Design review of a nanobody against a RimI-like acetylase

The surface this nanobody covers is a largely hydrophobic patch with charged edges, formed by the N-terminal segment and neighbouring helices, strands and loops of the ribosomal protein S18 acetylase RimI-like enzyme from Streptosporangiales. All structures and binding effects here are computed rather than measured, and may be mistaken.

Target sequence: MTVRPATRADIPELVRLREVLADRMAEDAGAPADDDWQEPYAKSLHERLGDPDVAVLVIDGDDGLAACGIGFIFQRFPGPGRWDGRFGYILGMATDPRHRRQGHGRAIMDALMSWYRDNDITRVDLHATSDGEPLYRSMGFTQPYPALTWLA

Starting nanobody: QVQLQESGGGLVQPGGSLRLSCAASGFTFSSYAMSWVRQAPGEGREWVSYISSGSAILYYADSVKGRFTIARDNVKNTLYLLMDSLKSDDTAVYYCARPKKKPSLYIENEELDVWGQGTQVTVSS

Co-folded model of the target and the binder:
């Protein structure tokens, strides 16, 4: 299996994989199913593909994309161990249900971490789903502090 | 001196195979992504393939996908392009090129800062 950069032609499939990830939110009350998030998401992908601080990586499947993941590089104030203030953040990790358990998540993560190394990034954060957490922990991700979220 | 030197080009019949090599010197090869770019006579440059420093991210132009394979040996500081099922449309000068250390992954925006001299591939009709 080959990890490659996404192109703008991949955007419809990237939106579909985002929907697969979002379906896990069916448990919540008042789900925002009709807010047309897909169009702003596609527009943002179109604008950010080619951004040197964004990696959108995909794996081809038999009938569309098998998997995807997104890496960001953000600028914060410099600090101990991060003198340029640059941090990585990973989101949008999704695998088509028809391609699960074939190592796609690991391959995307290996590629993202290689991209971060190429950019001299030494700290990478993410928020794990329950399904993804064992993979990320096996790669050395930890939670030294509780993660807290405020929702308006 | 940063240098890239291609070899392995030549004359081949349609359906044939060639293996291009690119010897790198004067820089830490294993820290850089690498590309193959080709240029046919009277045409612009076409980005053929890309490989990240650790080989975890690969790209192929649609025109060569399934027929060409990019590979690298970070111990020997060598980049390869394995070309199978060659067609007359593959006739071009093939260049090995080094992107900037922090290149964009979107190939249309990538800047290449070191180029080899090129090796000619000719697929005879």
């Amino acid at each position: 299996m080959t990890v490659r950069p996404a192109t703008r032609a991949d955007i419809p499939e990237l939106v579909r994989l985002r929907e697969v990830l979002a379906d896990r939110m069916a448990e919540d009350a008042g789900a925002p199913a009709d807010d047309d998030w897909q169009e702003p998401y596609a527009k943002s992908l179109h604008e950010r593909l080619g951004d040197p601080d964004v990696a959108v990586l995909v794996i081809d499947g038999d009938d569309g994309l098998a998997a995807c993941g997104i890496g960001f590089i953000f600028q914060r104030f410099p600090g101990p161990g991060r003198w340029d203030g640059r941090f990585g953040y990973i989101l949008g990790m999704a695998t088509d249900p028809r391609h699960r358990r074939q190592g796609h998540g690991r391959a995307i993560m290996d590629a993202l971490m290689s991209w971060y190394r190429d950019n001299d990034i030494t700290r990478v954060d993410l928020h794990a789903t329950s399904d993804g957490e064992p993979l990320y922990r096996s790669m050395g991700f930890t939670q030294p502090y509780p993660a807290l979220t405020w929702l308006a | 001196q940063v240098q890239l030197q291609e070899s392995g080009g030549g004359l081949v019949q349609p359906g044939g195979s060639l293996r291009l090599s690119c010897a790198a010197s004067g820089f830490t090869f294993s820290s850089y992504a690498m590309s193959w770019v080709r240029q046919a006579p009277g045409e612009g440059r076409e980005w053929v393939s890309y490989i990240s420093s650790g080989s975890a991210i690969l790209y192929y132009a649609d025109s060569v996908k399934g027929r060409f394979t990019i590979a690298r040996d970070n111990v020997k500081n060598t980049l390869y392009l394995l070309m199978d099922s060659l067609k007359s449309d593959d006739t071009a000068v093939y260049y090995c090129a080094r992107p900037k250390k922090k290149p964009s992954l979107y190939i249309e925006n990538e800047e290449l800062d070191v180029w080899g001299q090129g090796t000619q591939v000719t697929v005879s009709s």

Numbering runs sequentially along each chain, without an antibody scheme. At the start, binder Ile57 in CDR2 and Leu105 in CDR3 cover the patch around target Pro5. At its edges, binder Ser53 and Tyr106 hydrogen-bond to target Asp118 and Arg8 respectively, and framework Lys65 forms a salt bridge with target Asp60. Each step makes two swaps in the template, the best binder so far, and is judged against it.

Step 1. Changing isoleucine 57 to methionine and lysine 102 to glutamine makes predicted affinity fall sharply. Binder Ile57 rests against target Arg4, Pro5, Leu57 and Ala111, while Lys102 in CDR3 lies near the like charge of target Arg86. The variant cannot be placed reliably. Any relief of repulsion may be outweighed by trading a compact, branched side chain for a flexible one.

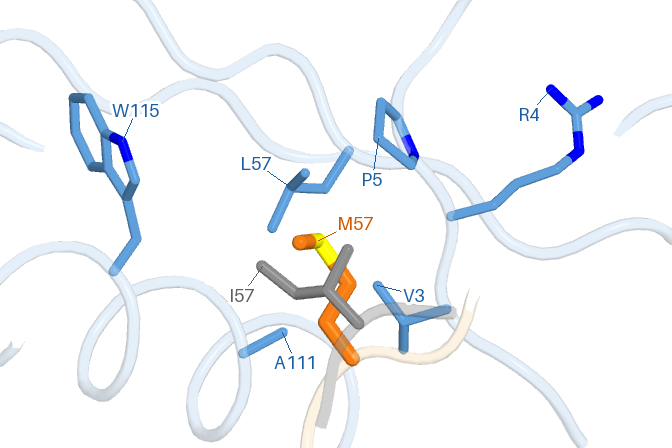
Isoleucine 57 to methionine, with the old side chain gray, the new one orange, and target residues including Pro5, Leu57 and Ala111 blue. Each close-up shows one of several predicted models, with close polar atoms joined by dashes; some don't hold up in repeat predictions, and the text doesn't count them.

Step 2. With serine 52 to glutamate and leucine 105 to valine, the design ranks worse. Binder Ser52 in CDR2 only grazes target Ser114 and Asp118, whereas Leu105 lies against target Pro5, Ala55 and Trp115. The new binding mode is uncertain, but glutamate could repel target Asp118, and valine may be too short to fill the leucine's place.

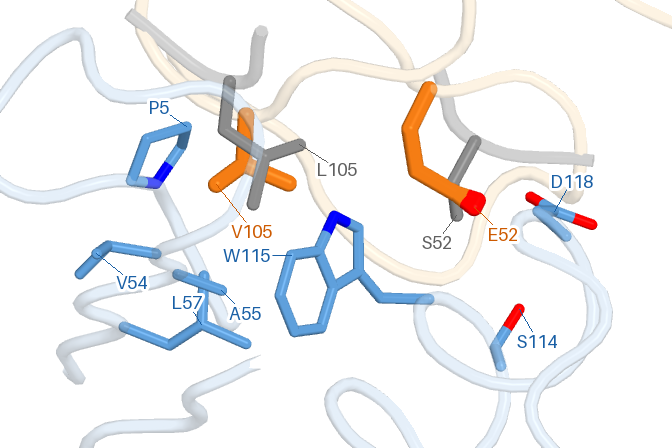
Leucine 105 to valine and serine 52 to glutamate, with target Pro5, Ala55, Trp115 and Asp118.

Step 3. Swapping isoleucine 57 to alanine and leucine 58 to threonine ranks far worse. In the template, binder Leu58 touches target Thr2 and makes a main-chain hydrogen bond with the backbone of target Val3. No dependable complex emerges for the variant, plausibly because both swaps strip hydrophobic surface from the same stretch of CDR2.

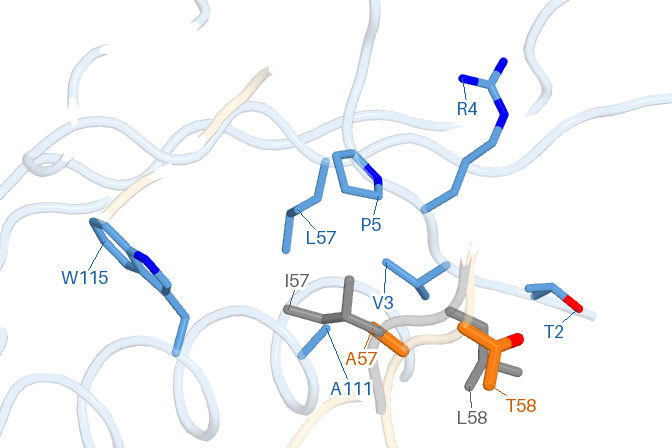
Isoleucine 57 to alanine and leucine 58 to threonine, overlaid on the template pose, with target Thr2, Val3, Pro5 and Ala111.

Step 4. Predicted affinity falls steeply with serine 52 to lysine and alanine 56 to aspartate. Binder Ala56 in CDR2 touches target Ala111, on a helix that also carries Asp110 and Asp118. An added carboxylate may be unwelcome there, and lysine may crowd position 52, although there is no trustworthy geometry to confirm either idea.

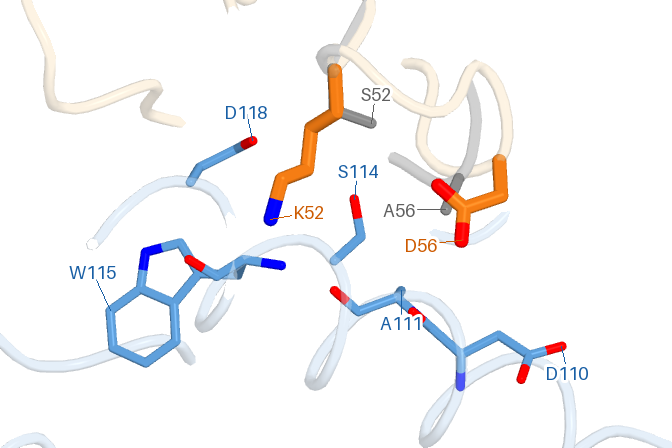
Alanine 56 to aspartate and serine 52 to lysine, overlaid on the template pose, with target Asp110, Ala111, Ser114 and Asp118.

Step 5. The pairing of isoleucine 57 to leucine with serine 104 to lysine ranks far worse, leaving the starting design as the template. Binder Ser104 has no lasting target contact, and the variant's placement is unresolved. Leucine preserves size and hydrophobicity, so the patch around target Pro5 may be sensitive to branching, though the new lysine could also be responsible.

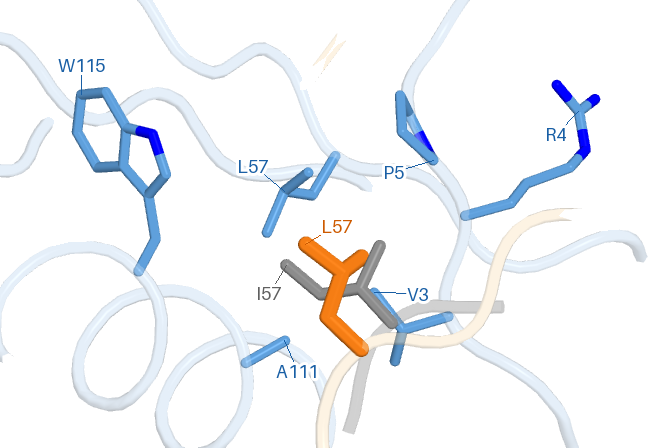
Isoleucine 57 to leucine, with target Arg4, Pro5, Leu57 and Ala111.

Step 6. Changing alanine 56 to lysine and lysine 101 to arginine makes predicted affinity rise, and both swaps enter the template. Binder Lys56 keeps the contact with target Ala111 and extends to Ser114, while binder Ser104 now meets target Gly50. A long, positive side chain may suit the acidic helix. Neither residue at CDR3 position 101 holds a steady contact, but an indirect contribution remains possible.

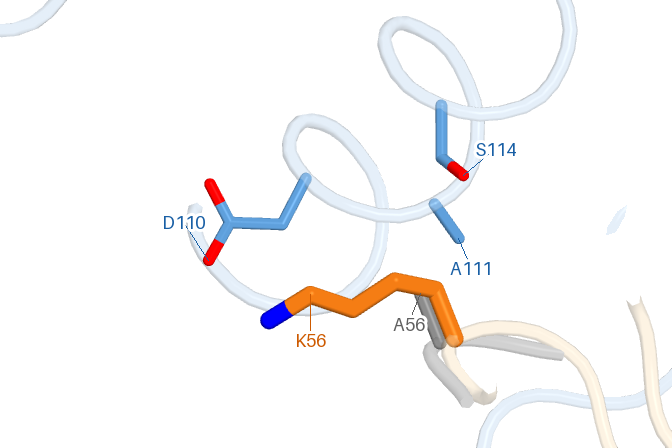
Alanine 56 to lysine, with target Asp110, Ala111 and Ser114.

Step 7. With proline 103 to asparagine and aspartate 113 to tyrosine, the ranking is essentially unchanged, and the template stays. Binder Pro103 only brushes target Pro52, whereas Asn103 hydrogen-bonds through its backbone to target Trp115, bonds to the Asp118 backbone and rests against Asn119. Binder position 113 remains out of contact. Other contacts come and go, including the loss of binder Lys56 against target Ala111, so gains and losses may cancel.

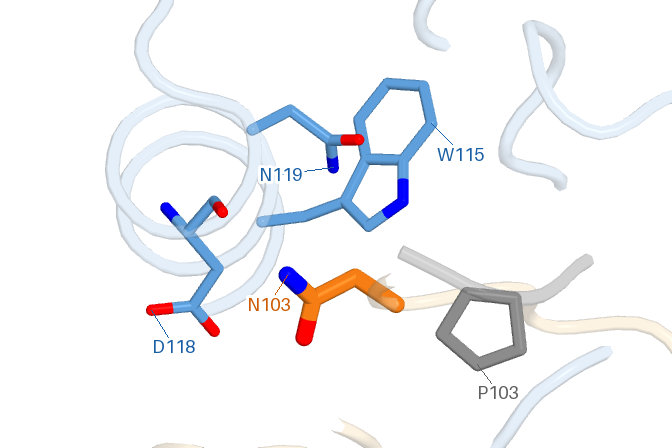
Proline 103 to asparagine, with target Trp115, Asp118 and Asn119.

Step 8. The design ranks worse after swapping proline 99 to histidine and glutamate 108 to aspartate. Binder position 99 has no steady contact either way, and the shorter Asp108 loses a faint touch on target Thr7. Binder Arg101 gains a salt bridge to target Asp120, but binder Ser104 and Tyr106 lose their packing against target Gly50 and Arg8 respectively, which suggests an unfavourable shift of CDR3.

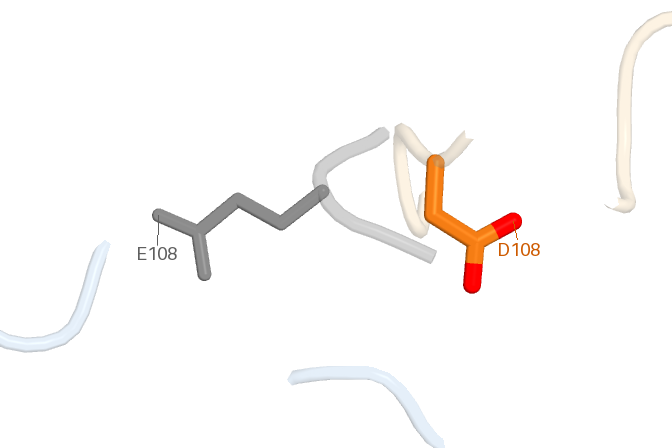
Glutamate 108 to aspartate, with the old binder overlaid on the new pose and no target residue near enough to draw.

Step 9. Swapping isoleucine 57 to tyrosine and tyrosine 106 to valine brings a large fall in predicted affinity. In the template, binder Tyr106 spreads across target Thr7, Arg8, Leu49 and Gly50. The variant finds no convincing position. Valine probably cannot span that surface, and an aromatic ring may be too bulky where binder Ile57 meets target Pro5 and Ala111.

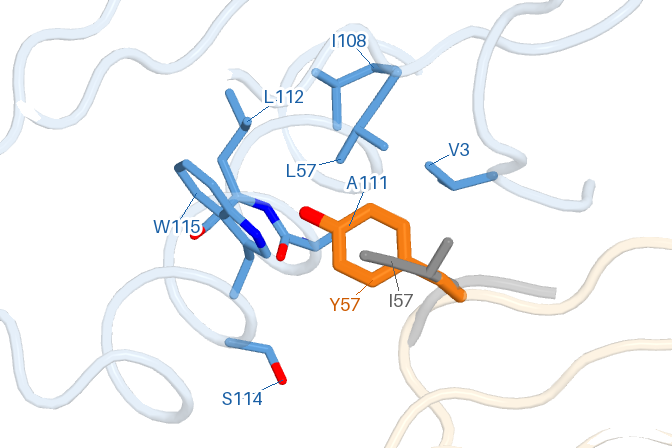
Isoleucine 57 to tyrosine, overlaid on the template pose, with target Val3, Leu57, Ala111 and Trp115.

Step 10. Predicted affinity holds about level with lysine 56 to alanine and tyrosine 106 to asparagine, and neither is kept. Binder Ala56 retains only target Ala111, and Asn106 only target Gly50. Meanwhile binder Arg101 pairs with target Asp120, and binder Pro103 engages target Trp115 and Asp118. These gains may compensate, and neither replaced side chain appears indispensable in this setting.

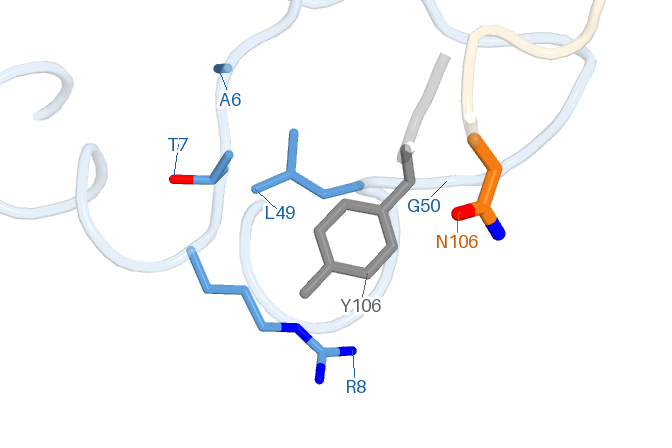
Tyrosine 106 to asparagine, with target Thr7, Arg8, Leu49 and Gly50.

Step 11. With isoleucine 57 to phenylalanine and leucine 58 to tyrosine, the design ranks far worse. The modelled complex is too uncertain to show new contacts. Adjacent rings could overfill the space by target Pro5 and Thr2 and disrupt the backbone pairing with target Val3.

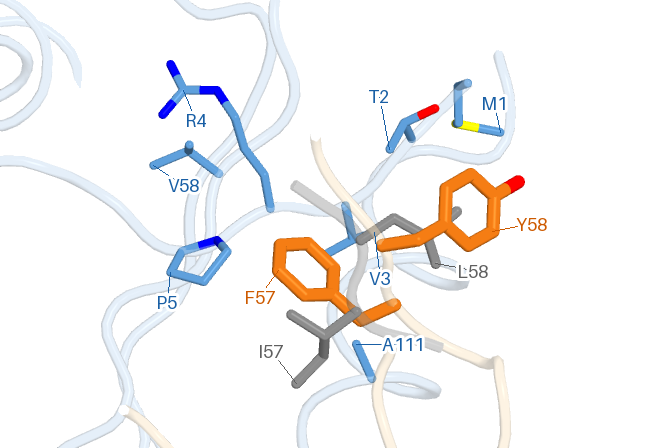
Isoleucine 57 to phenylalanine and leucine 58 to tyrosine, overlaid on the template pose, with target Thr2, Val3, Arg4 and Pro5.

Step 12. The combination of proline 103 to asparagine and asparagine 109 to aspartate ranks better and becomes the template. Binder Asn103 again bonds to the backbone of target Asp118 and lies against Asn119, offering a hydrogen-bond donor that proline lacks. The binder's Gly54 backbone gains a bond to target Asp118, Arg101 bonds to the target's Gly50 backbone, and Tyr50 meets target Pro5. Binder position 109 has no steady contact before or after. Since Asn103 brings no net gain in step 7, its partner swap seems to matter.

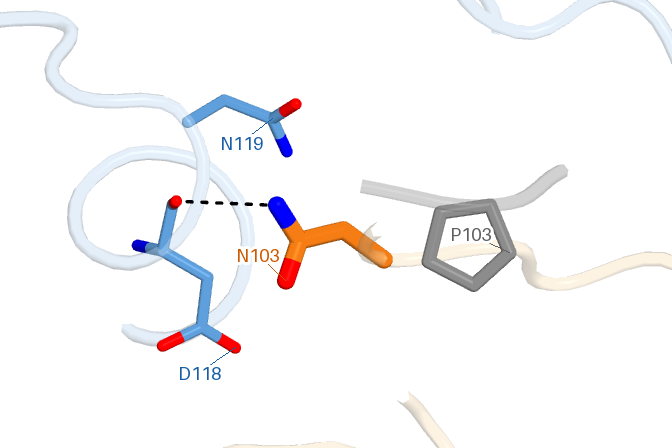
Proline 103 to asparagine, with target Asp118 and Asn119.

Step 13. Predicted affinity rises with proline 99 to histidine and isoleucine 107 to methionine, and both are carried forward. Binder Met107 leans on target Pro5 as isoleucine does, His99 makes no steady contact, and Asn103 gains a hydrogen bond to target Asn119. Removing a proline or adding a flexible side chain may let CDR3 settle. His99 also appears in the poorer design of step 8, so it cannot be credited alone.

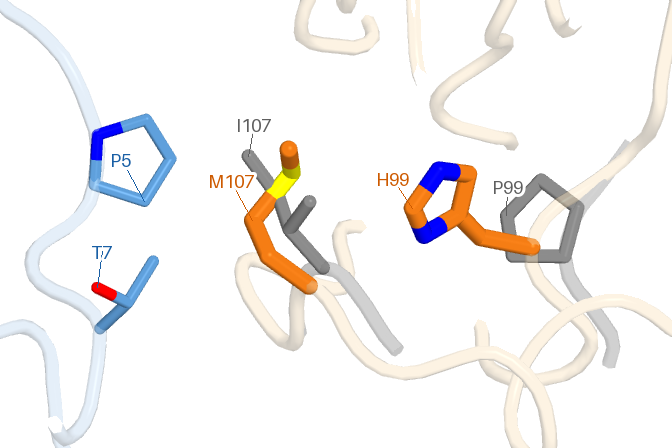
Isoleucine 107 to methionine and proline 99 to histidine, with target Pro5 and Thr7.

Step 14. Returning arginine 101 to lysine and methionine 107 to isoleucine ranks worse. Binder Lys101 lacks arginine's hydrogen bond to the backbone of target Gly50, and Asn103 loses its bond to target Asn119. Binder Ile107 touches target Thr7 as well as Pro5, but the extra packing apparently does not repay those polar losses.

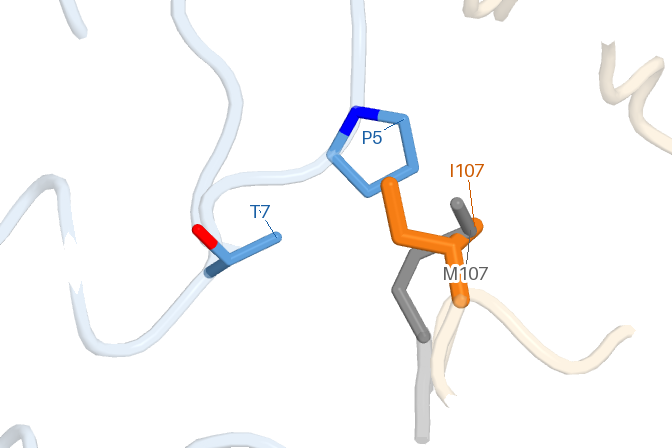
Methionine 107 to isoleucine, with target Pro5 and Thr7.

Step 15. On changing tyrosine 106 to asparagine and aspartate 113 to tyrosine, predicted affinity falls. Binder Tyr106 hydrogen-bonds to target Arg8 and covers Leu49 and Gly50, while the smaller asparagine only skims Gly50. Binder position 113 still has no steady partner. The bonds from binder Arg101 to target Gly50 and from binder Asn103 to target Asn119 also disappear, perhaps explaining a cost not seen in step 10.

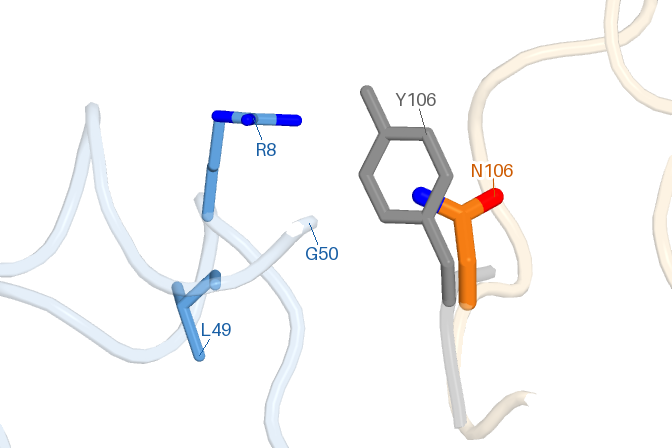
Tyrosine 106 to asparagine, with target Arg8, Leu49 and Gly50.

Step 16. A design carrying serine 53 to threonine and leucine 105 to aspartate ranks far worse. It has no well-defined placement. Aspartate would bring a charge against the nonpolar surface of target Pro5, Ala55 and Trp115, a likely penalty, and threonine's extra methyl could disturb the hydrogen bond to target Asp118.

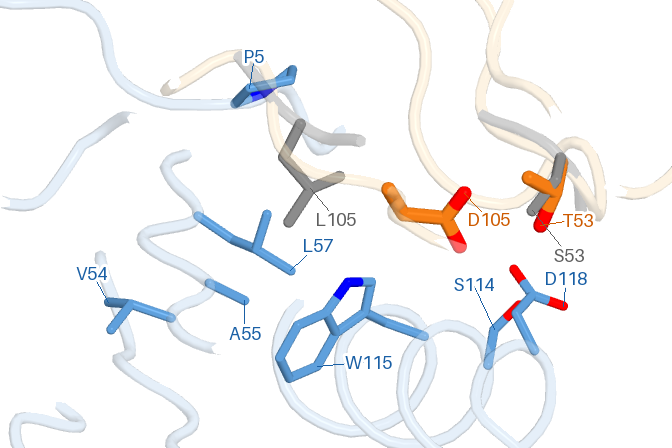
Leucine 105 to aspartate and serine 53 to threonine, overlaid on the template pose, with target Pro5, Ala55, Trp115 and Asp118.

Step 17. Predicted affinity falls a long way with leucine 58 to tryptophan and methionine 107 to serine, so the template stands. The variant's contacts cannot be read with confidence. The large indole may obstruct the backbone bond to target Val3, while serine probably gives up methionine's hydrophobic cover of target Pro5.

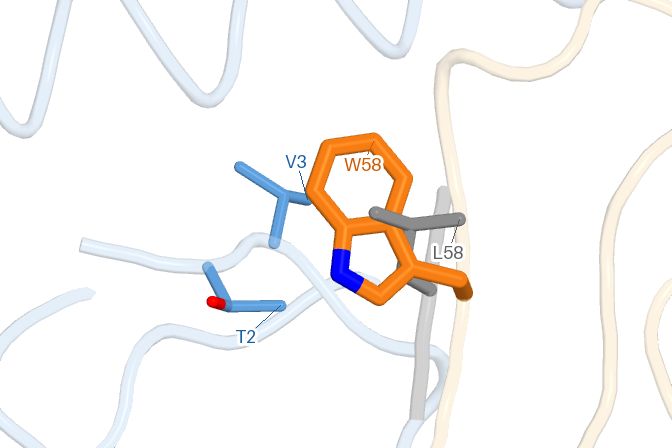
Leucine 58 to tryptophan, with target Thr2 and Val3.

The best design overall comes from step 13. It ranks far better than the start, has a confidently modelled interface, and carries Lys56, His99, Arg101, Asn103, Met107 and Asp109 as its new residues.

Final nanobody: QVQLQESGGGLVQPGGSLRLSCAASGFTFSSYAMSWVRQAPGEGREWVSYISSGSKILYYADSVKGRFTIARDNVKNTLYLLMDSLKSDDTAVYYCARHKRKNSLYMEDEELDVWGQGTQVTVSS

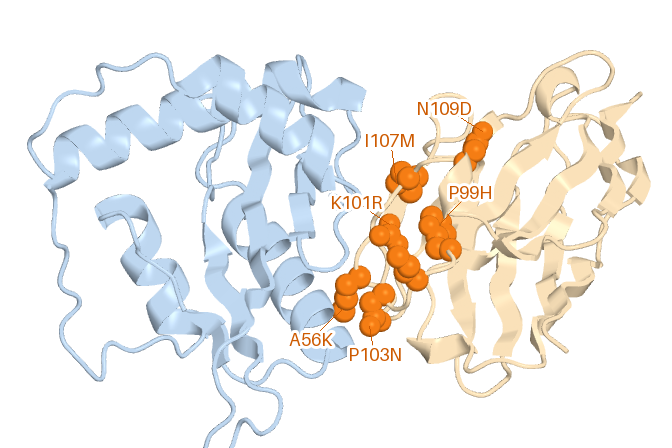
The whole final complex, with the target pale blue, the binder pale orange and side chains that differ from the start as orange spheres.

The predictions favour a binder with a closely fitted aliphatic centre: Ile57 against target Arg4, Pro5, Leu57 and Ala111, and Leu105 against target Pro5, Ala55 and Trp115. Binder Tyr50 and Met107 add cover over target Pro5, and Leu58 pairs its backbone with target Val3. Every design that alters binder position 57, 58 or 105 ranks lower, although each carries a second swap.

Around that centre, they favour hydrogen-bonding groups: binder Ser53 and the Gly54 backbone for target Asp118, an amide at 103 for target Asp118 and Asn119, arginine at 101 for the target's Gly50 backbone, and tyrosine at 106 for target Arg8. Binder Lys65 keeps its salt bridge to target Asp60 but is never varied, and the separate value of Lys56, His99 and Asp109 is unsettled. In the binder, the predictions argue against reshaping Ile57, placing aromatic bulk at 58, shortening or charging Leu105, and putting acidic side chains at 52 or 56 beside the target's acidic helix.